Mutating a minibinder against a bacterial nucleotidyl transferase domain protein

The target is a polymerase nucleotidyl transferase domain-containing protein from an Acidobacteriota bacterium.

Target sequence: MSGRQKYFQLNHEYPLFDEVGSIVAKTIGVVLQIAKSLKKLEGVQEAYLYGSFARNQQDSASDIDVLVVGNPKGGALAEEMRKLERRLGREINYTVLAPKEFESRRARKDAFLENVWHNKRVSLVGAA

Starting minibinder: SDFDEIMDGLSEMITHFDEDIIESIANMSPEEFYNKLKSLVKESKDPKVKSSAAKLLALIEKMQ

Here is the predicted structure of the unmutated complex.
Amino acid sequence: MSGRQKYFQLNHEYPLFDEVGSIVAKTIGVVLQIAKSLKKLEGVQEAYLYGSFARNQQDSASDIDVLVVGNPKGGALAEEMRKLERRLGREINYTVLAPKEFESRRARKDAFLENVWHNKRVSLVGAA
Amino acid sequence: SDFDEIMDGLSEMITHFDEDIIESIANMSPEEFYNKLKSLVKESKDPKVKSSAAKLLALIEKMQ
């Protein structure tokens, strides 16, 4: 198999493989991995990536910030997030809000949710 | 920015995919993912998937 050498030779035809595109490819990969894990969980209605990672302002030590709206089982969510942390090499900070609490906080312009919604965020589950 | 637009396109595309499709794509190399987008634009029967894939593909190609 010559996949590694073939990969480098094809890099000029595929924009995700040059040095500039590598940052974008890694970010897309992170988003897809988190979405995969959250879509497997029962009870997740909506989920969002926010914070420095969503704004492409992360450094090598930056945490990944996730908002989960729903009623997932806490043990199952925690287990999936730990698997993701190992796979991605970064800590994941996640916040879980039940749908009615989420709606109530949005309606009264809760400071946390106002910050999330006034900055770039990436939809992982649910509404785009 | 081009980054923001790419993430918006990715988010829109993800909302149209079920778990099986996401699992397949998440395991792809960057080259495989790029080729998958081209395939979706050409062959998908879901107009929303085609449109989202085409938008994302165009944005990624713009980075060159």

All structures and changes in binding described here come from computation, not from measurement.

The first mutant combines E19D, E23D and L59V, and is predicted to bind more tightly than the starting design. In the binder's second helix, E19 lies against the target's K40 and E23 against its K36, neither forming a salt bridge. The aspartates keep the negative charge on a shorter side chain, and both find a partner: D19 pairs with the target's K39 and D23 with K36. These salt bridges are a plausible source of the gain, though V59, which makes no lasting contact with the target, could contribute indirectly. All three mutations are carried forward.

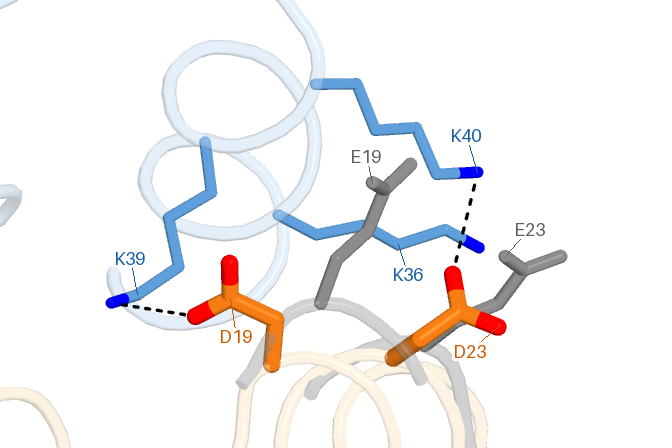
E19D and E23D near the target's K36, K39 and K40, with old side chains in gray, new ones in orange and target residues in blue. In every panel, a dashed line is a polar contact in that particular model; the text counts only contacts that most of the models share.

Adding T15H and A26Y to the best design so far is predicted to weaken binding. In the binder's first helix, H15 reaches much more of the target than threonine does, hydrogen bonding to S123 and the backbone of G126. But the small A26 sits against the target's L32, Q33 and K36, and tyrosine keeps only Q33. The binder's D19 also loses its salt bridge. New contacts in one place may not repay losses in another.

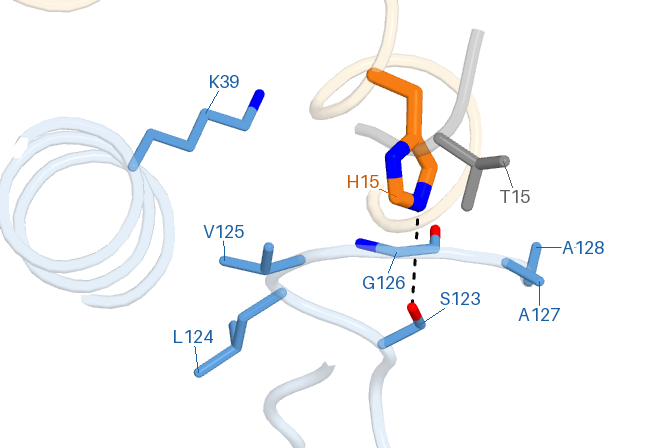
T15H beside the target's K39 and the stretch from S123 to A128.

F3R with D4H is predicted to be very harmful, and the mutant cannot be placed reliably on the target. Near the start of the first helix, the binder's F3 rests against the target's T27, A54, R55 and N56, while D4 lies beside its K120. Trading an aromatic ring for a positive charge and removing an acid probably suits neither spot, since both have a basic neighbor.

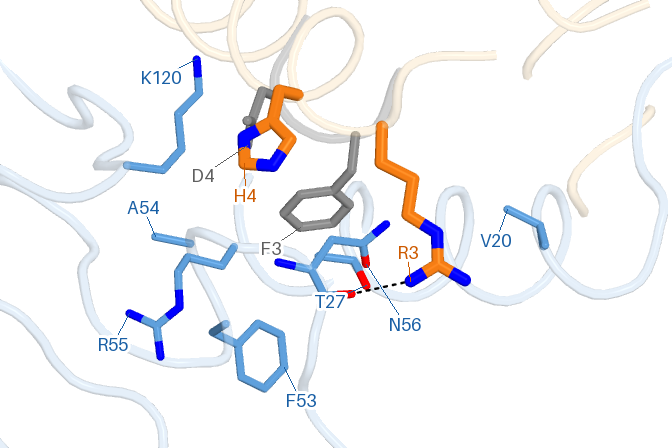
F3R and D4H with target residues including T27, A54, R55, N56 and K120.

The mutant carrying D4L, L10R and D23F is predicted to bind far more weakly, with no dependable bound structure. The binder's L10 normally meets the target's I28, V31 and L32, a hydrophobic patch with nothing to offset arginine's charge. The other two mutations remove acids next to the target's K120 and K36. Any of the three could be responsible.

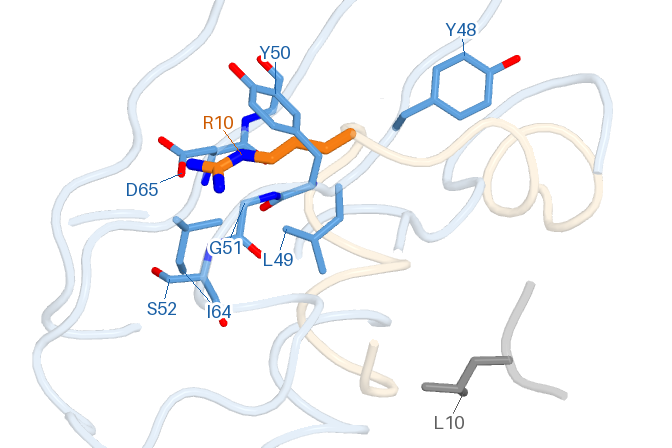
L10R, with the mutant laid onto the earlier design's pose and the target's Y48 to S52 and I64 to V66 drawn.

F3Q, P30L and F33Y together are also predicted to be very harmful, leaving the binding mode uncertain. Glutamine takes away the ring at binder position 3. In the third helix, P30 touches the target's A25 and F33 its I28, so leucine adds bulk and tyrosine adds a hydroxyl at nonpolar contacts. Their separate effects are unknown.

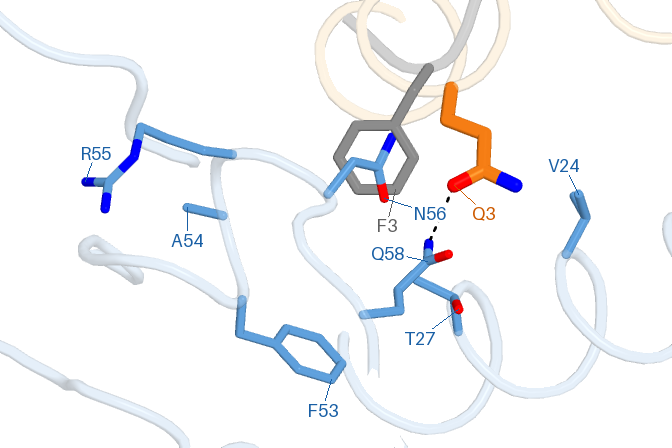
F3Q among target residues including V24, T27, A54, R55 and N56.

With I22V and F33L, predicted binding is much weaker. The binder's I22 lies along the target's K39, whereas the shorter valine only grazes L32, and the nearby D19 also loses a contact with K39. L33 still meets the target's I28 and adds A25. Both mutations shrink a hydrophobic side chain, which may loosen the fit, though the contacts do not fully explain so large a drop.

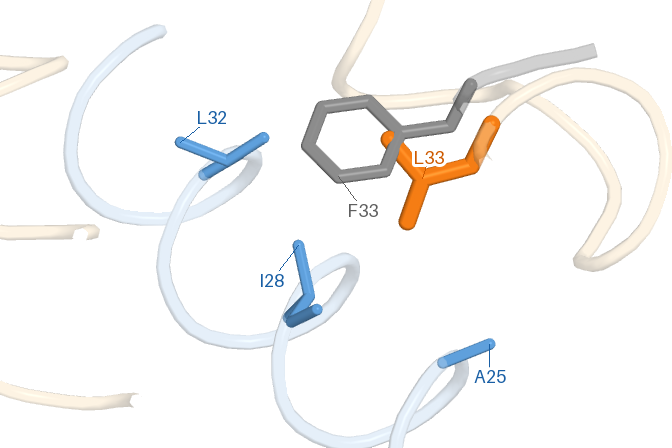
F33L next to the target's A25, I28 and L32.

Combining I22R, A26S and P30T is predicted to weaken binding greatly, and no convincing complex emerges. All three put polar groups where the binder had nonpolar ones, facing the target's K39, L32 and A25, respectively. Arginine looks especially awkward, as it would bring a positive charge up to the target's lysines.

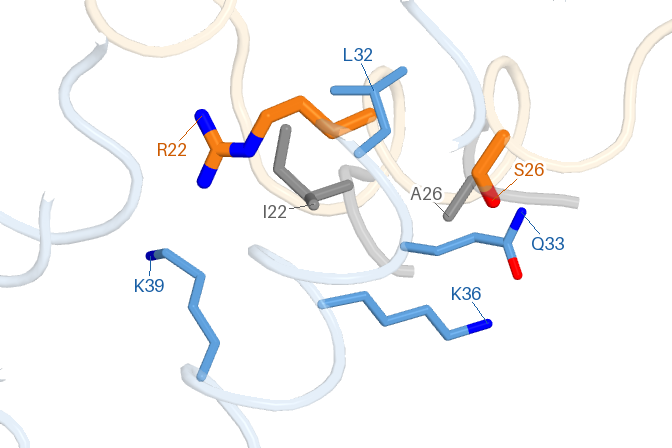
A26S and I22R with the target's L32, Q33, K36 and K39.

S11Y and I14W are predicted to be very harmful as a pair, with the binder's position left unresolved. In the first helix, S11 hydrogen bonds to the backbone of the target's S123, and I14 fits among its L32, A35 and L124. Two large aromatic side chains probably need more room than this surface offers.

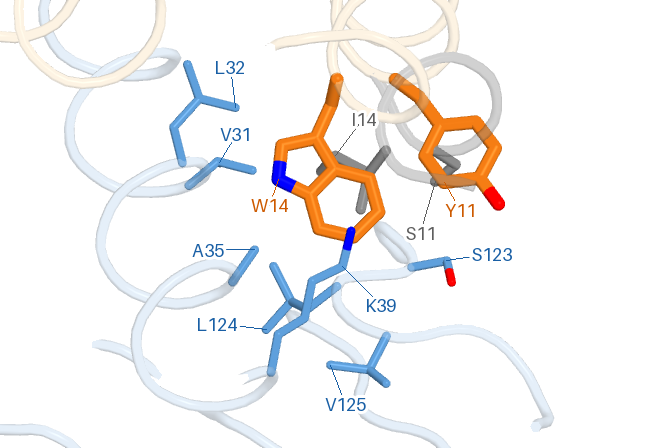
I14W and S11Y between the target's V31, L32, A35 and K39 and its S123 to V125.

The mutant with D4T and D8E is predicted to bind much more weakly. T4 still touches the target's K120, but it has no charge, and the hydrogen bond from the binder's backbone is no longer seen. D8 forms a salt bridge with the same lysine, while E8 makes no consistent contact with the target. Both acidic contacts with K120 are thus gone, which suggests that keeping a charge is not enough if its reach changes.

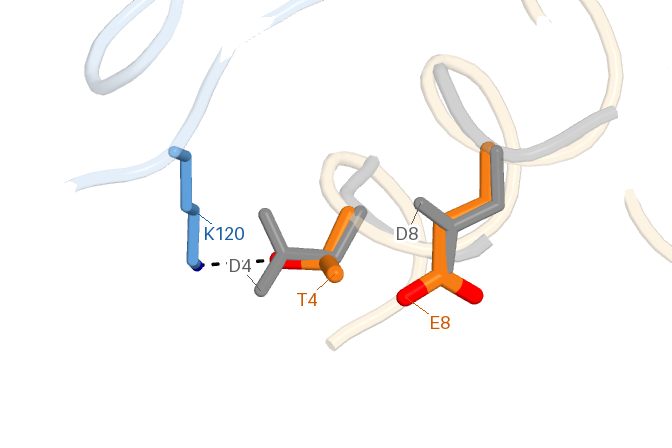
D4T and D8E beside the target's K120.

I14L plus D19E is predicted to be harmful. Leucine at binder position 14 keeps the target's A35 and L124 but loses L32. Glutamate at 19 turns back toward the target's K40, as in the starting design, and gives up the salt bridge with K39. Each conservative swap costs a contact, and either may matter.

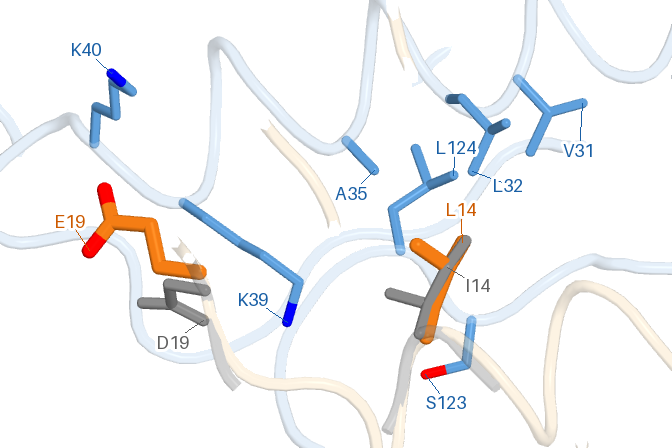
I14L and D19E with target residues including L32, A35, K39, K40 and L124.

Pairing D19E with A26Q gives far weaker predicted binding. Again E19 makes no salt bridge, and here it only brushes the target's K40. Q26 keeps K36 but loses the target's L32 and Q33, and the binder's M13 comes away from L32 too. Like tyrosine, glutamine may be too large to let the second helix sit close.

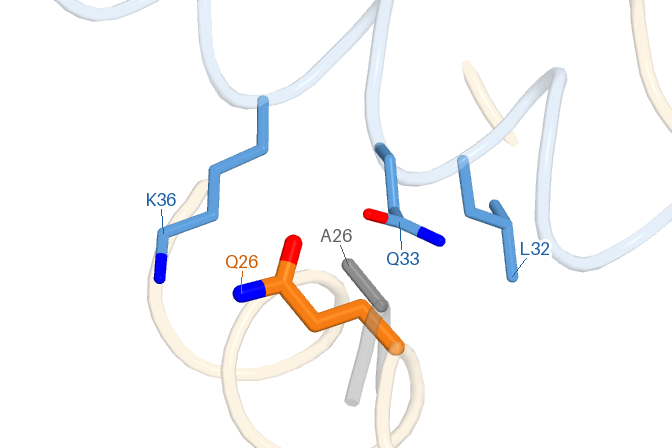
A26Q facing the target's L32, Q33 and K36.

D4G, F33Q and M63Q make a mutant that is predicted to bind more weakly. Glycine leaves almost no contact with the target's K120, and it tends to destabilize helices. Q33 in the binder still reaches the target's I28, but offers it a polar amide in place of a hydrophobic ring. In the fourth helix, Q63 meets the target's V20, where methionine met V24. The blame cannot be divided among them.

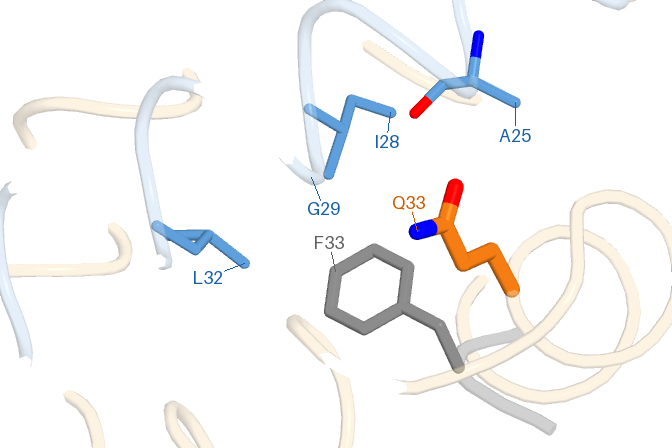
F33Q near the target's A25, I28, G29 and L32.

F3Y with L10R is predicted to be very harmful, and yields no trustworthy structure of the complex. Tyrosine preserves the ring that faces the target's T27 and A54, while arginine again puts a charge against its I28, V31 and L32. Chemistry makes L10R the likelier culprit, but tyrosine is not shown to be harmless.

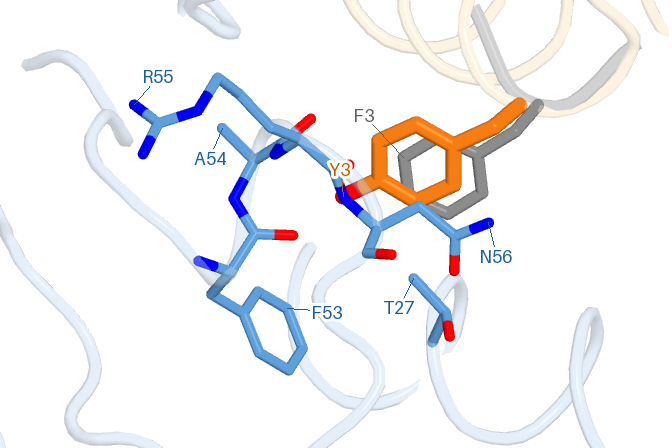
F3Y, with the mutant laid onto the earlier design's pose, beside the target's T27 and F53 to N56.

Predicted binding is also far weaker with I14Y and M63R, and where the binder would sit is unclear. Tyrosine, like tryptophan, may overfill the space among the target's L32, A35 and L124. Arginine at binder position 63 replaces a hydrophobic contact with the target's V24 with a charged side chain.

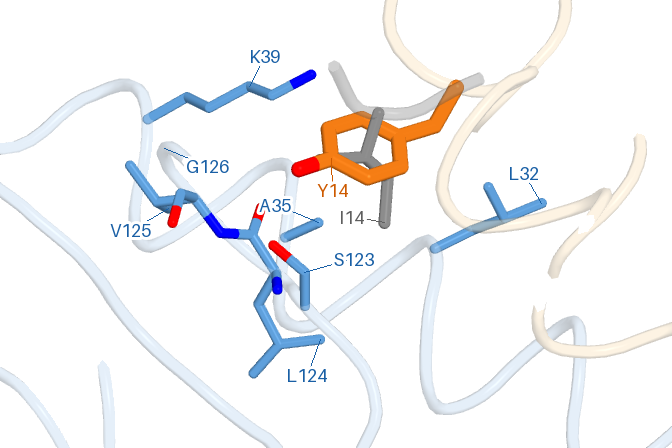
I14Y with the target's L32, A35, K39 and S123 to G126.

The mutant carrying I6L and I25L is predicted to bind much more tightly. In the first helix, L6 keeps isoleucine's contacts with the target's V24 and I28 and adds T27. In the second, L25 has less contact with the target's L32 than isoleucine had, but the binder's F33 now reaches that residue. Elsewhere the binder's M7 meets K120, and its N27 switches its hydrogen bond from the target's Q33 to K36. Leucine branches farther from the backbone and favors helices more than isoleucine does, so the binder may settle better as a whole, though the contacts alone hardly explain the size of the gain. Both mutations are kept.

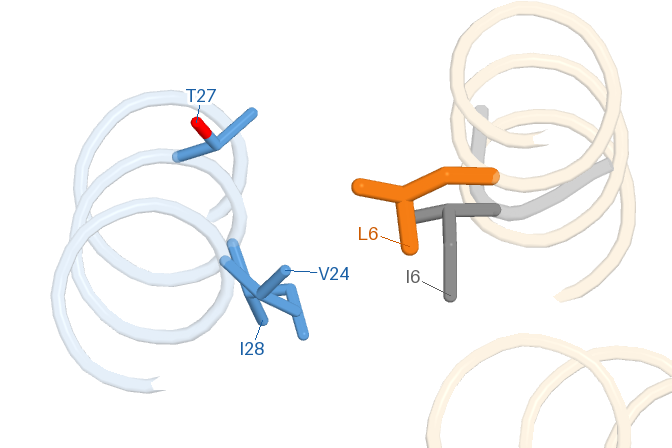
I6L against the target's V24, T27 and I28.

On this new background, H16N and L56M are predicted to be helpful. Neither histidine nor asparagine at binder position 16 holds a contact with the target. In the fourth helix, however, the long, flexible M56 reaches the target's I28, which leucine did not, and the binder's I14 and I22 pick up L32. Fuller coverage of this hydrophobic patch may explain the gain, although an indirect effect of N16 is possible. This mutant becomes the best design so far.

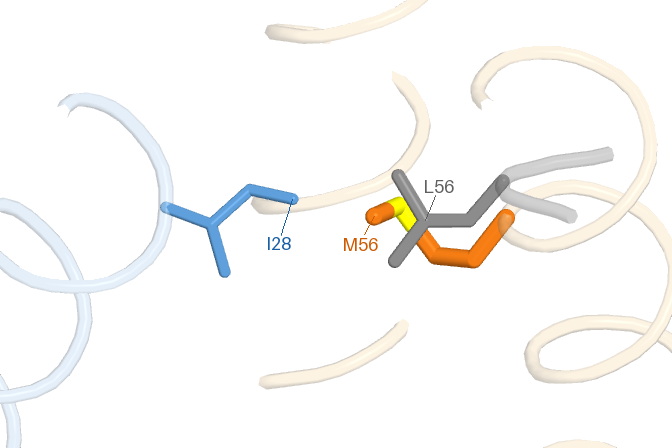
L56M beside the target's I28.

D19E together with D23H is predicted to weaken binding. The new side chains still touch the target's K39 and K36, but both salt bridges disappear. Histidine lacks the negative charge, and glutamate once more fails to pair with K39, supporting the idea that this spot suits the length of aspartate.

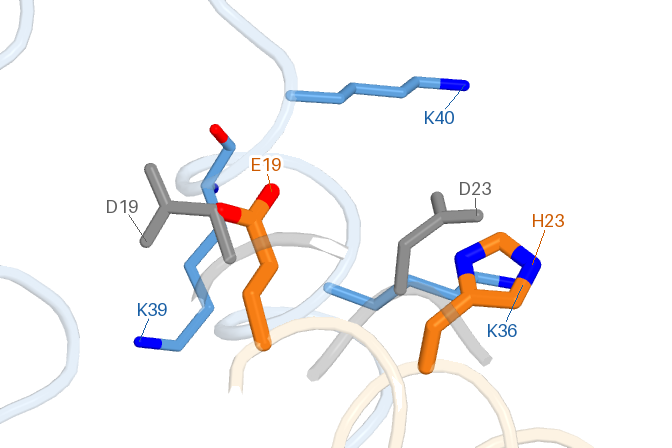
D19E and D23H near the target's K36, K39 and K40.

With L6F and L25I, the binder is predicted to bind far more weakly. In the best design so far, L6 sits against the target's I28, whereas phenylalanine leaves it for I23, V24 and T27. The binder's L10 loses I28 as well, and its M7 loses K120, as though the ring displaces the first helix. I25 restores closer contact with the target's L32, yet it also undoes half of an earlier large gain, so the ring may not be solely at fault.

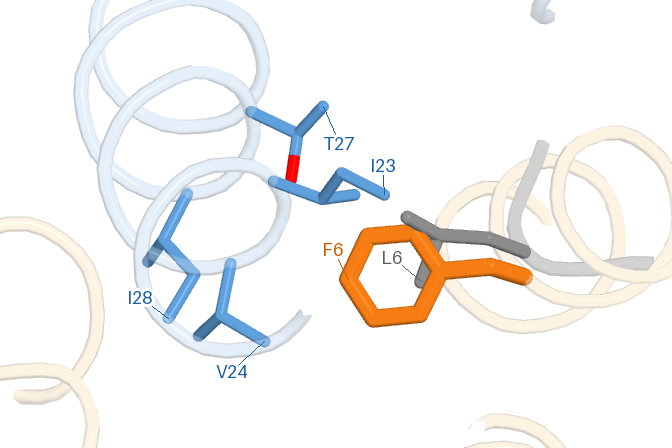
L6F with the target's I23, V24, T27 and I28.

Combining F3R and L10R is predicted to be very harmful, and no reliable binding mode is found. One arginine replaces the binder's ring beside the target's R55, and the other faces its hydrophobic I28 and V31. Every mutant containing either arginine fares this way, though neither mutation is tested alone.

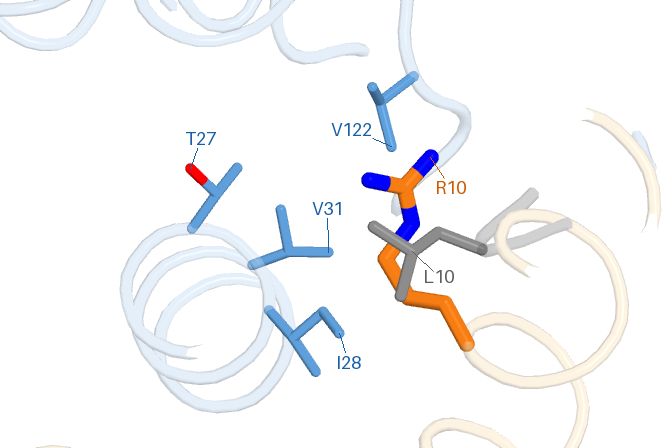
L10R facing the target's T27, I28, V31 and V122.

The best design overall carries I6L, H16N, E19D, E23D, I25L, L56M and L59V. It is predicted to bind much more tightly than the starting design, with a confidently modelled interface.

Final sequence: SDFDELMDGLSEMITNFDDDIIDSLANMSPEEFYNKLKSLVKESKDPKVKSSAAKMLAVIEKMQ

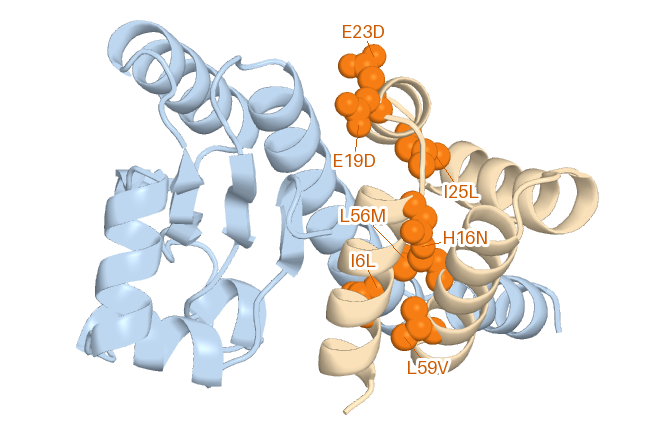
The final complex, with the target in pale blue, the binder in pale orange and side chains that differ from the start as orange spheres.

The predictions favor a binder that covers the target's hydrophobic surface at V24, I28, V31 and L32 with well-fitted nonpolar side chains. The binder's L6, L10, M13, I22, F33, M56, I60 and M63 do this, with leucine at 25 also part of the preferred combination. Isoleucine suits position 14, among the target's L32, A35 and L124, and phenylalanine suits position 3, against its T27 and A54 to N56. Small residues are favored at 26, where alanine sits close to the target's helix, and at 11, where serine bonds to the backbone of its S123.

Around this patch, the predictions favor aspartates at binder positions 8, 19 and 23, paired with the target's K120, K39 and K36, and another at 4 beside K120. They disfavor longer glutamates at these salt bridges, arginine on the nonpolar face or near the target's basic residues, and bulky rings at 6, 11, 14 and 26. Because every mutant changes several residues, these preferences are inferences from combinations, and firmest where a pattern repeats.